A phenylalanine on a loop, joined at the binding site by an arginine, several acidic residues and a helix bearing valine and isoleucine, gave this face of N(4)-acetylcytidine amidohydrolase from Vibrio atlanticus its character.

The target sequence was: MTAPTTMTFFERFETDILSGKKTITIRDESERNYQPGSVVEVSTLEQGRVFCNLKIISVEPILFYDLGEFHAQQENMTLDVLKDVIQDIYPGISQLYVVSYELV

The binder, a nanobody, began as: EVQLVESGGGLVQPGGSLTLSCAASGFTFSSIFMAWYRQAPGKKRELVAGIDNIDYITYMDSVKGRFTISRDNAKNSVYLQMNSLRAEDTAVYYCAAPPGFLSPRDFYWGQGTLVTVSS

Predicted structure:
Amino acid sequence: MTAPTTMTFFERFETDILSGKKTITIRDESERNYQPGSVVEVSTLEQGRVFCNLKIISVEPILFYDLGEFHAQQENMTLDVLKDVIQDIYPGISQLYVVSYELV
Amino acid sequence: EVQLVESGGGLVQPGGSLTLSCAASGFTFSSIFMAWYRQAPGKKRELVAGIDNIDYITYMDSVKGRFTISRDNAKNSVYLQMNSLRAEDTAVYYCAAPPGFLSPRDFYWGQGTLVTVSS
């Protein structure tokens, strides 16, 4: 069983990732298997265009209710909007995963 | 079951306009990435326009200023207004949505609607 070697982001995040402003992403259980220490190839969702590589630092569980202003800032949303979007997509979800990374 | 149904394609003269519509069902629409892709004969399917979960919009370069994507969450629909059409815009246009928040592998696709730009 192998850890994922690619990661996809909405195009709006490309600049923030490349500048180092965005250093985490919030994922569900289906994407909890990134391996700390590994490098992933990063592409935009919209075009499939590869734009960088990221080294995975950690994958940490977080309860939905523990999401805070830092997580919201990282997603370019207010906290209320972030929580609404997550519940809209994953009704009733209680646990998410913070994937931390750095540009390589 | 998720369904995406495109409409609005047809034959149009160069310089003309068309509006494509995509009606979606089987999921909560308002927070889902939606996009239009197109495929001309012998070419790869390519992004035309996308609108993400907070309404950030991406266009391919060749359509910027001519095409406009929009959505109407009350009607579970996404639209593509195509103006100033050119022969190179001839293609089958597909509505697409990812199956989940961040899992792009298995996009749901509509059946496609043909746009032909010809004199």

Every structure here was computed, and every verdict on binding is a prediction drawn from a modeled interface. Numbering runs sequentially along each chain. Each step mutated the parent, the best binder so far.

When it came to Ser31Arg, Phe33Trp and Ile54Thr, predicted binding got worse. In the parent's CDR1, Ser31 hydrogen-bonded to target Asp88 and Phe33 lay against target Phe10, Leu45 and Glu46, while Ile54 in CDR2 touched target Arg12 and Met77. The variant could not be placed reliably, leaving the cause unclear.

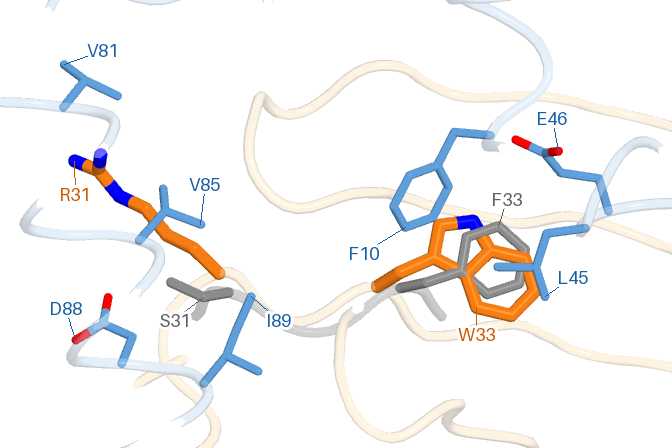
Phe33Trp and Ser31Arg near target Phe10, Leu45 and Asp88, with old side chains gray, new ones orange and target residues blue. In every panel, a dashed line is a polar contact in that particular model; the description keeps to bonds found in a majority of the models.

In the Ser31Arg, Asp52Tyr and Ile54Asp variant, the binder's modeled hold was weaker. No dependable pose emerged, but tyrosine could not have kept the salt bridge between binder Asp52 and target Arg12, a plausible cost.

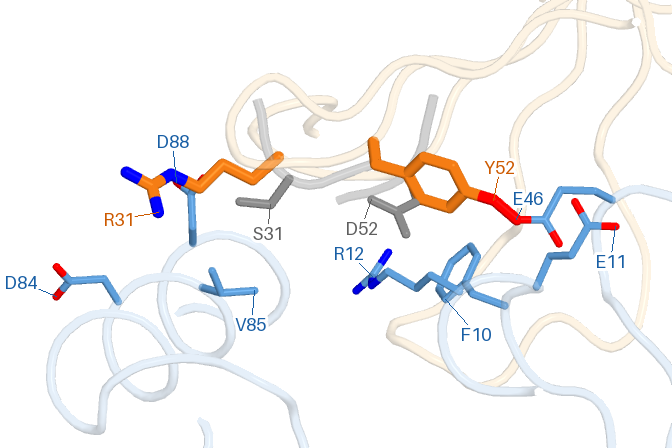
Ser31Arg and Asp52Tyr with target Phe10, Arg12 and Asp88.

Thr28Tyr, Ser31Leu and Phe101Met were expected to lower affinity. Leu31 kept serine's contact with target Val85 but could not hydrogen-bond to Asp88. In CDR3, Phe101 had rested on target Ile89 and Tyr90, bonding to the latter through its backbone; in a shifted pose, methionine met Phe10, Met77 and Val85 instead.

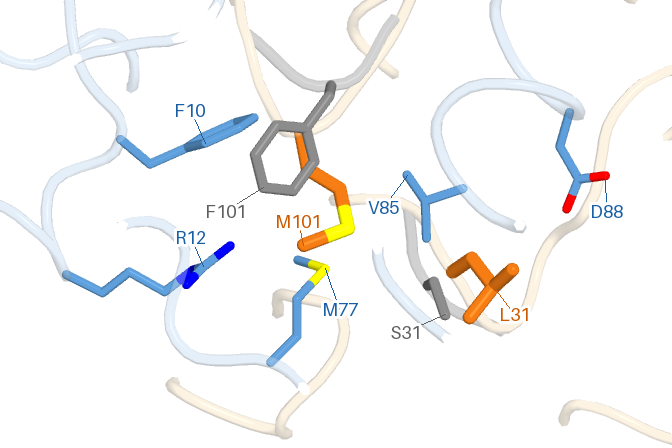
Phe101Met and Ser31Leu with target Phe10, Met77 and Val85, the old binder overlaid on the new pose.

With Thr28Ile, Phe33Val and Asn53Trp in place, predicted binding fell sharply. Binder Phe33 and Asn53 had both touched target Phe10, and Asn53 had hydrogen-bonded to target Arg12. Shrinking one and enlarging the other may have spoiled that fit, though the new arrangement was uncertain.

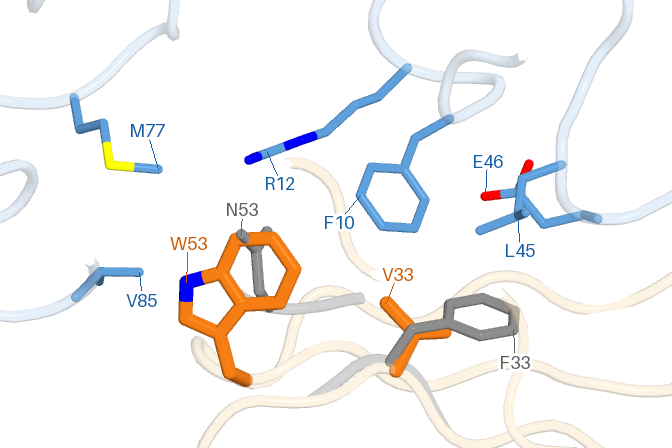
Asn53Trp and Phe33Val with target Phe10, Arg12 and Leu45.

In silico, Thr28Asn, Ser31Ile and Phe33Lys lowered affinity greatly. They removed the hydroxyl bonded to target Asp88 from position 31 and put a charge where a ring had met target Phe10 and Leu45. Without a trustworthy pose, either explanation remained conjecture.

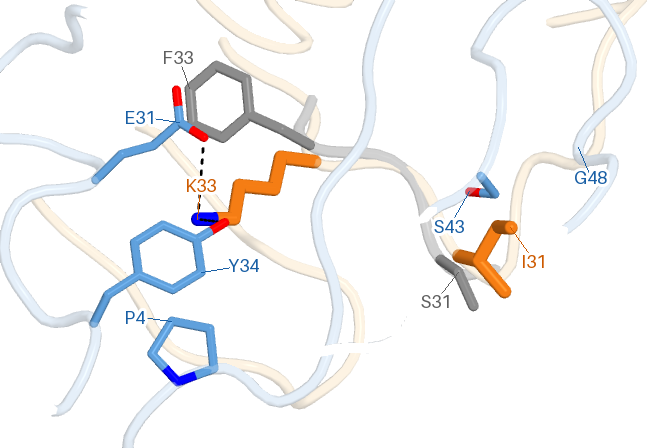
Phe33Lys and Ser31Ile with target Glu31, Tyr34 and Ser43, the old binder overlaid on the new pose.

Versus the parent, the Ser30Tyr, Ile32Val and Leu102Gln variant was predicted to be about as good a binder. Tyr30 traded serine's hydrogen bond with target Asp88 for one to the Ile89 backbone, and Val32 reached target Phe10. Where leucine had leaned on target Arg27, Gln102 made hydrogen bonds, including to target Thr25 and Glu75. Losses elsewhere, such as binder Ser31's bond to Asp88, perhaps offset these gains, and the parent stayed.

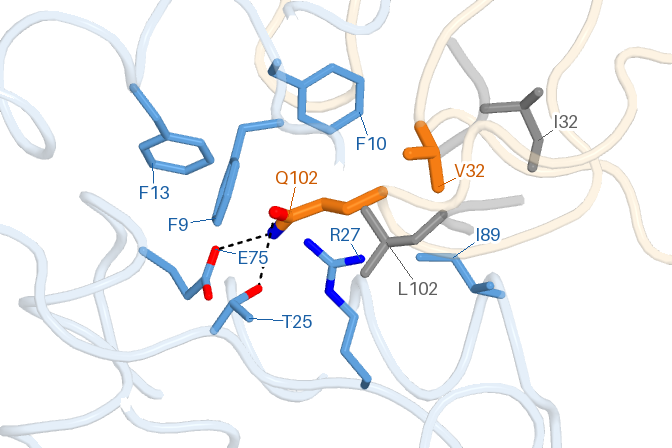
Leu102Gln and Ile32Val with target Phe10, Thr25, Glu75 and Ile89.

As for Ser31Tyr, Ile54Val and Phe107Leu, computed binding stayed about where it was. Binder positions 31 and 54 lost steady contact, and Leu107 only grazed target Leu45, on which phenylalanine had rested. The pose shifted, bringing binder Phe27 and Phe29 onto the target's Asp88 helix, possibly in compensation.

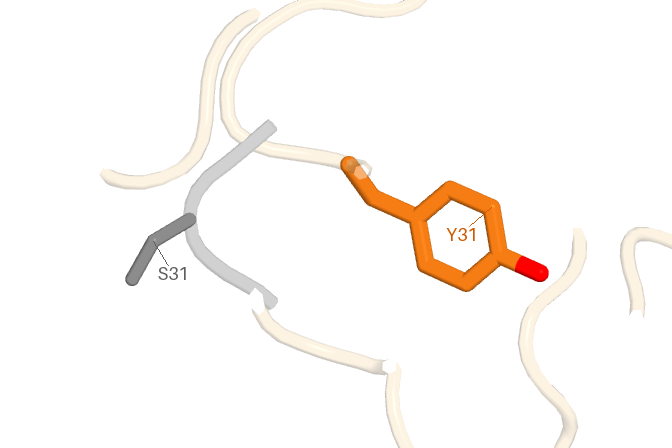
Ser31Tyr, the old binder overlaid on the new pose, with no target residue near enough to draw.

In the Phe33Trp, Tyr56Asp and Pro104Asn variant, the predicted hold was essentially unchanged. Although the pose moved, Trp33 kept phenylalanine's partners, suggesting room for a larger ring. Asp56 replaced packing against target Arg12 with a salt bridge, while Asn104 largely gave up proline's contact with target Leu45.

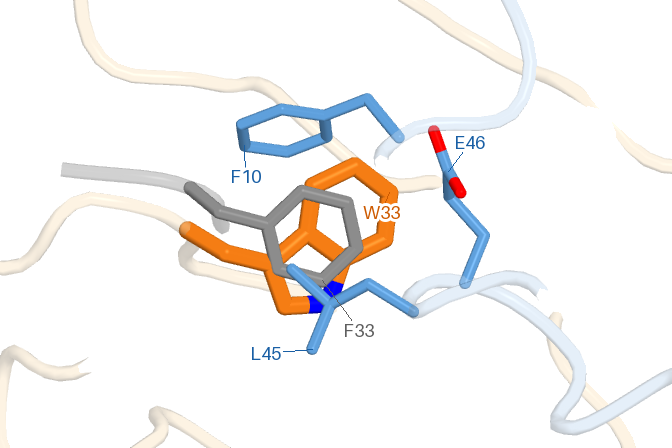
Phe33Trp with target Phe10, Leu45 and Glu46.

Tyr56Asp, Thr58Lys and Phe107Val were expected to lower affinity substantially, and yielded no reliable pose. Since Tyr56Asp had just been tolerated in other company, suspicion fell on losing binder Thr58's hydrogen bond to target Glu11, or on shortening the side chain facing target Leu45.

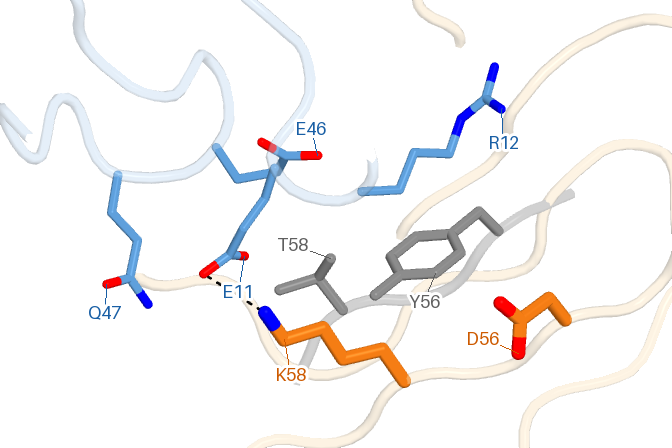
Thr58Lys and Tyr56Asp with target Glu11, Arg12 and Glu46.

With Ile32Tyr, Asn53Glu and Phe107Ile in place, modeled binding fell. Tyr32 settled against target Ile89, and Glu53 turned a hydrogen bond with target Arg12 into a salt bridge. However, Ile107 left target Leu45, and in the shifted pose binder Ser30 and Tyr37 lost their hydrogen bonds, apparently outweighing the gains. The starting design remained the parent.

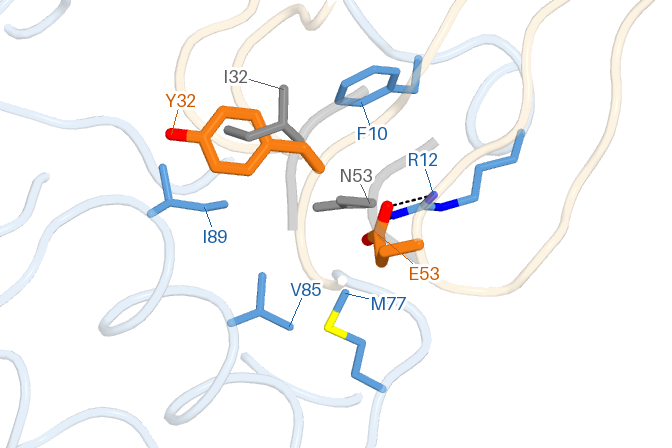
Asn53Glu and Ile32Tyr with target Phe10, Arg12 and Ile89.

In silico, Ser30Arg, Ser31His and Pro104Leu raised affinity, giving a new parent. Arg30 converted a hydrogen bond with target Asp88 into a salt bridge, while His31 preserved the neighboring bond to that carboxylate. Pro104 had touched only target Leu45; leucine also covered Thr8, Phe9 and Phe10, and its backbone bonded to target Glu31. Both charge pairing and broader nonpolar burial may have contributed.

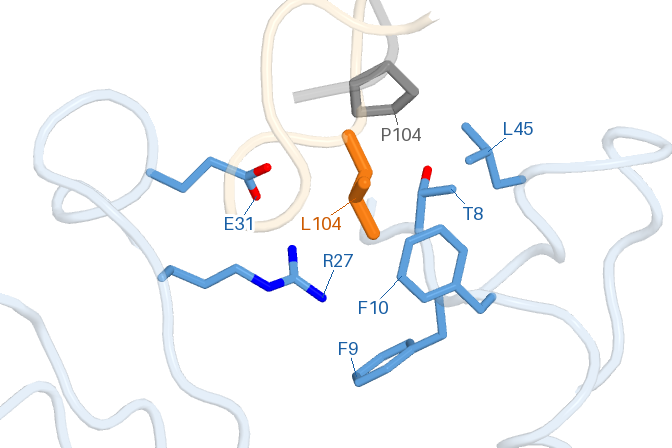
Pro104Leu with target Thr8, Phe9, Phe10 and Leu45, the old binder overlaid on the new pose.

Against this parent, the Asn53Met, Ile54Met and Arg105Ser variant was predicted to bind about equally well, and was not kept. Met53 left target Phe10 and Arg12 for Met77 and Val85, and Met54 also reached Met77. Arg105 had bonded to target Thr6, Tyr34 and Glu31, whereas serine held only Glu31, through its backbone. New packing seemingly balanced lost polar contacts.

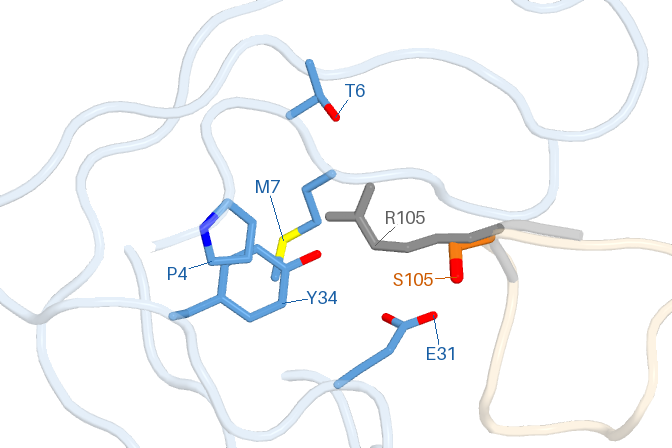
Arg105Ser with target Thr6, Glu31 and Tyr34.

When it came to Arg30His, Asp52Trp and Leu104Met, predicted binding worsened. The salt bridges to target Asp88 and Arg12 both disappeared, although Trp52 still lay against the arginine, and Met104 lacked leucine's contacts with target Phe9 and Leu45. Any of these losses could have mattered.

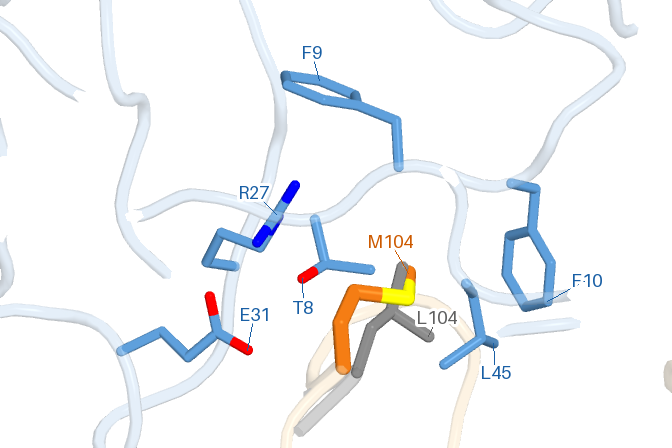
Leu104Met with target Thr8, Phe9, Phe10 and Leu45.

In the Gly100Ser, Ser103Asn and Arg105Ser variant, the computed hold was stronger, and all three mutations were carried forward. Where glycine had only brushed target Ile89 and Tyr90, Ser100 packed against both and hydrogen-bonded to the tyrosine. Asn103 kept a bond to the target's Ser30 and added contact with its Asp28. These gains perhaps outweighed the loss of binder Arg105's salt bridge to target Glu31.

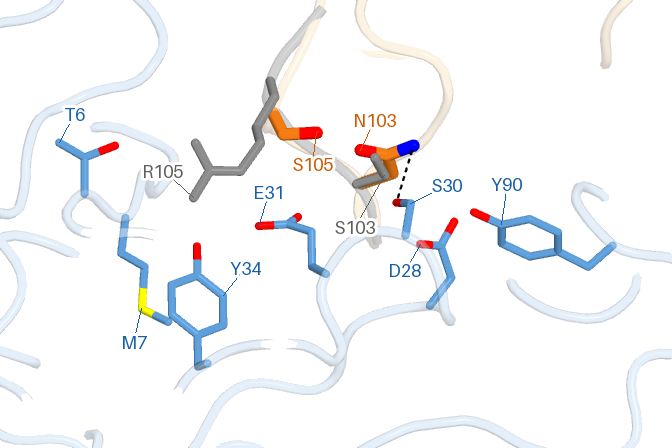
Arg105Ser and Ser103Asn with target Asp28, Ser30 and Glu31.

Asn53Met, Asp55Gly and Asp106Asn were expected to leave affinity roughly intact, and the parent was retained. Met53 again exchanged a hydrogen bond to target Arg12 for packing with Met77 and Val85, apparently an even trade. Binder positions 55 and 106 made no lasting contact before or after.

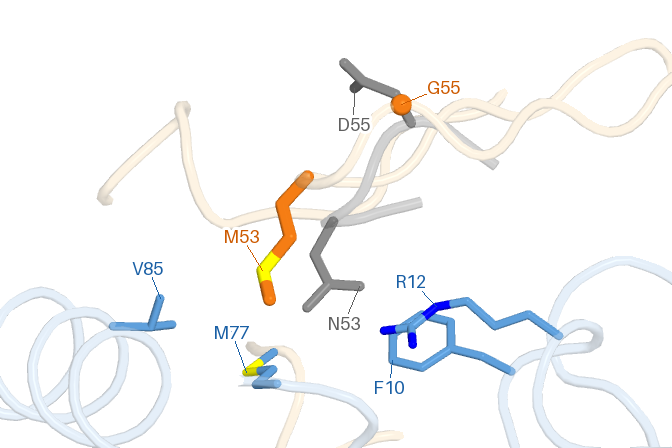
Asn53Met and Asp55Gly with target Arg12, Met77 and Val85.

With Thr28Pro, Pro98Asn and Pro99Leu in place, predicted binding rose, and the mutations were kept. Asn98 pressed more closely on target Leu45 and Leu99 just reached target Ile89, but Pro28 lost threonine's bond to the backbone of target Asp88, and binder Ser100 lost its recent contacts. The contacts did not explain the gain; moving prolines may have altered the loops' preferred shapes.

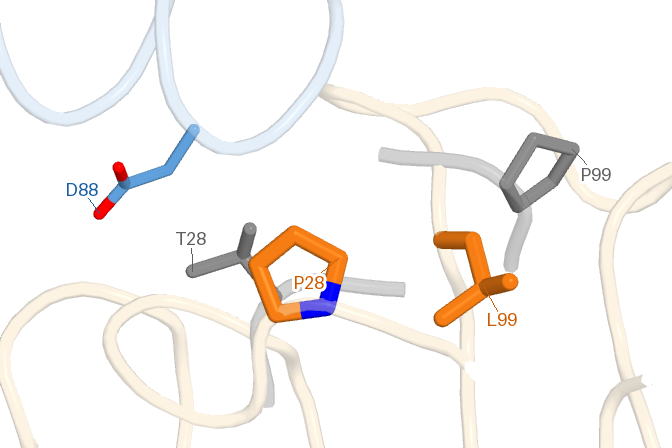
Thr28Pro and Pro99Leu with target Asp88.

This variant was the best overall, predicted to bind far better than the starting design, with an interface modeled at moderate confidence.

Its sequence was: EVQLVESGGGLVQPGGSLTLSCAASGFPFRHIFMAWYRQAPGKKRELVAGIDNIDYITYMDSVKGRFTISRDNAKNSVYLQMNSLRAEDTAVYYCAANLSFLNLSDFYWGQGTLVTVSS

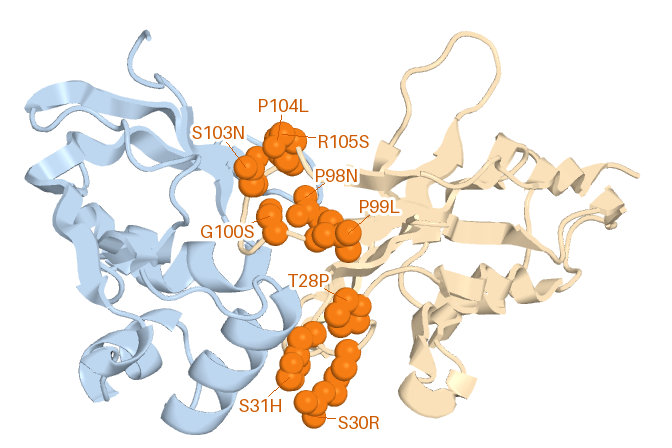
The whole final complex, target pale blue and binder pale orange, with side chains that differ from the start as orange spheres.

The predictions favored nonpolar packing accompanied by matched polar partners, although no mutation was tested alone. For packing, they favored an aromatic ring at binder position 33 against target Phe10 and Leu45, supported by binder Leu102 and Phe107, and Phe101 lodged among target Ile26, Leu82, Val85, Ile86, Ile89 and Tyr90. Binder Leu104 arrived with an improvement, though it was not among the final model's main contacts.

For the target's charges, they favored a cation at binder position 30 and a hydrogen-bond donor at 31 facing Asp88, a carboxylate at 52 facing Arg12, and a hydroxyl at 58 facing Glu11, with framework Tyr37 bonding to the backbone of target Glu46. Binder position 53 accepted asparagine or methionine. They disfavored combinations that put a small or charged residue at 33, a bulky aromatic at 52, lysine at 58 or methionine at 101.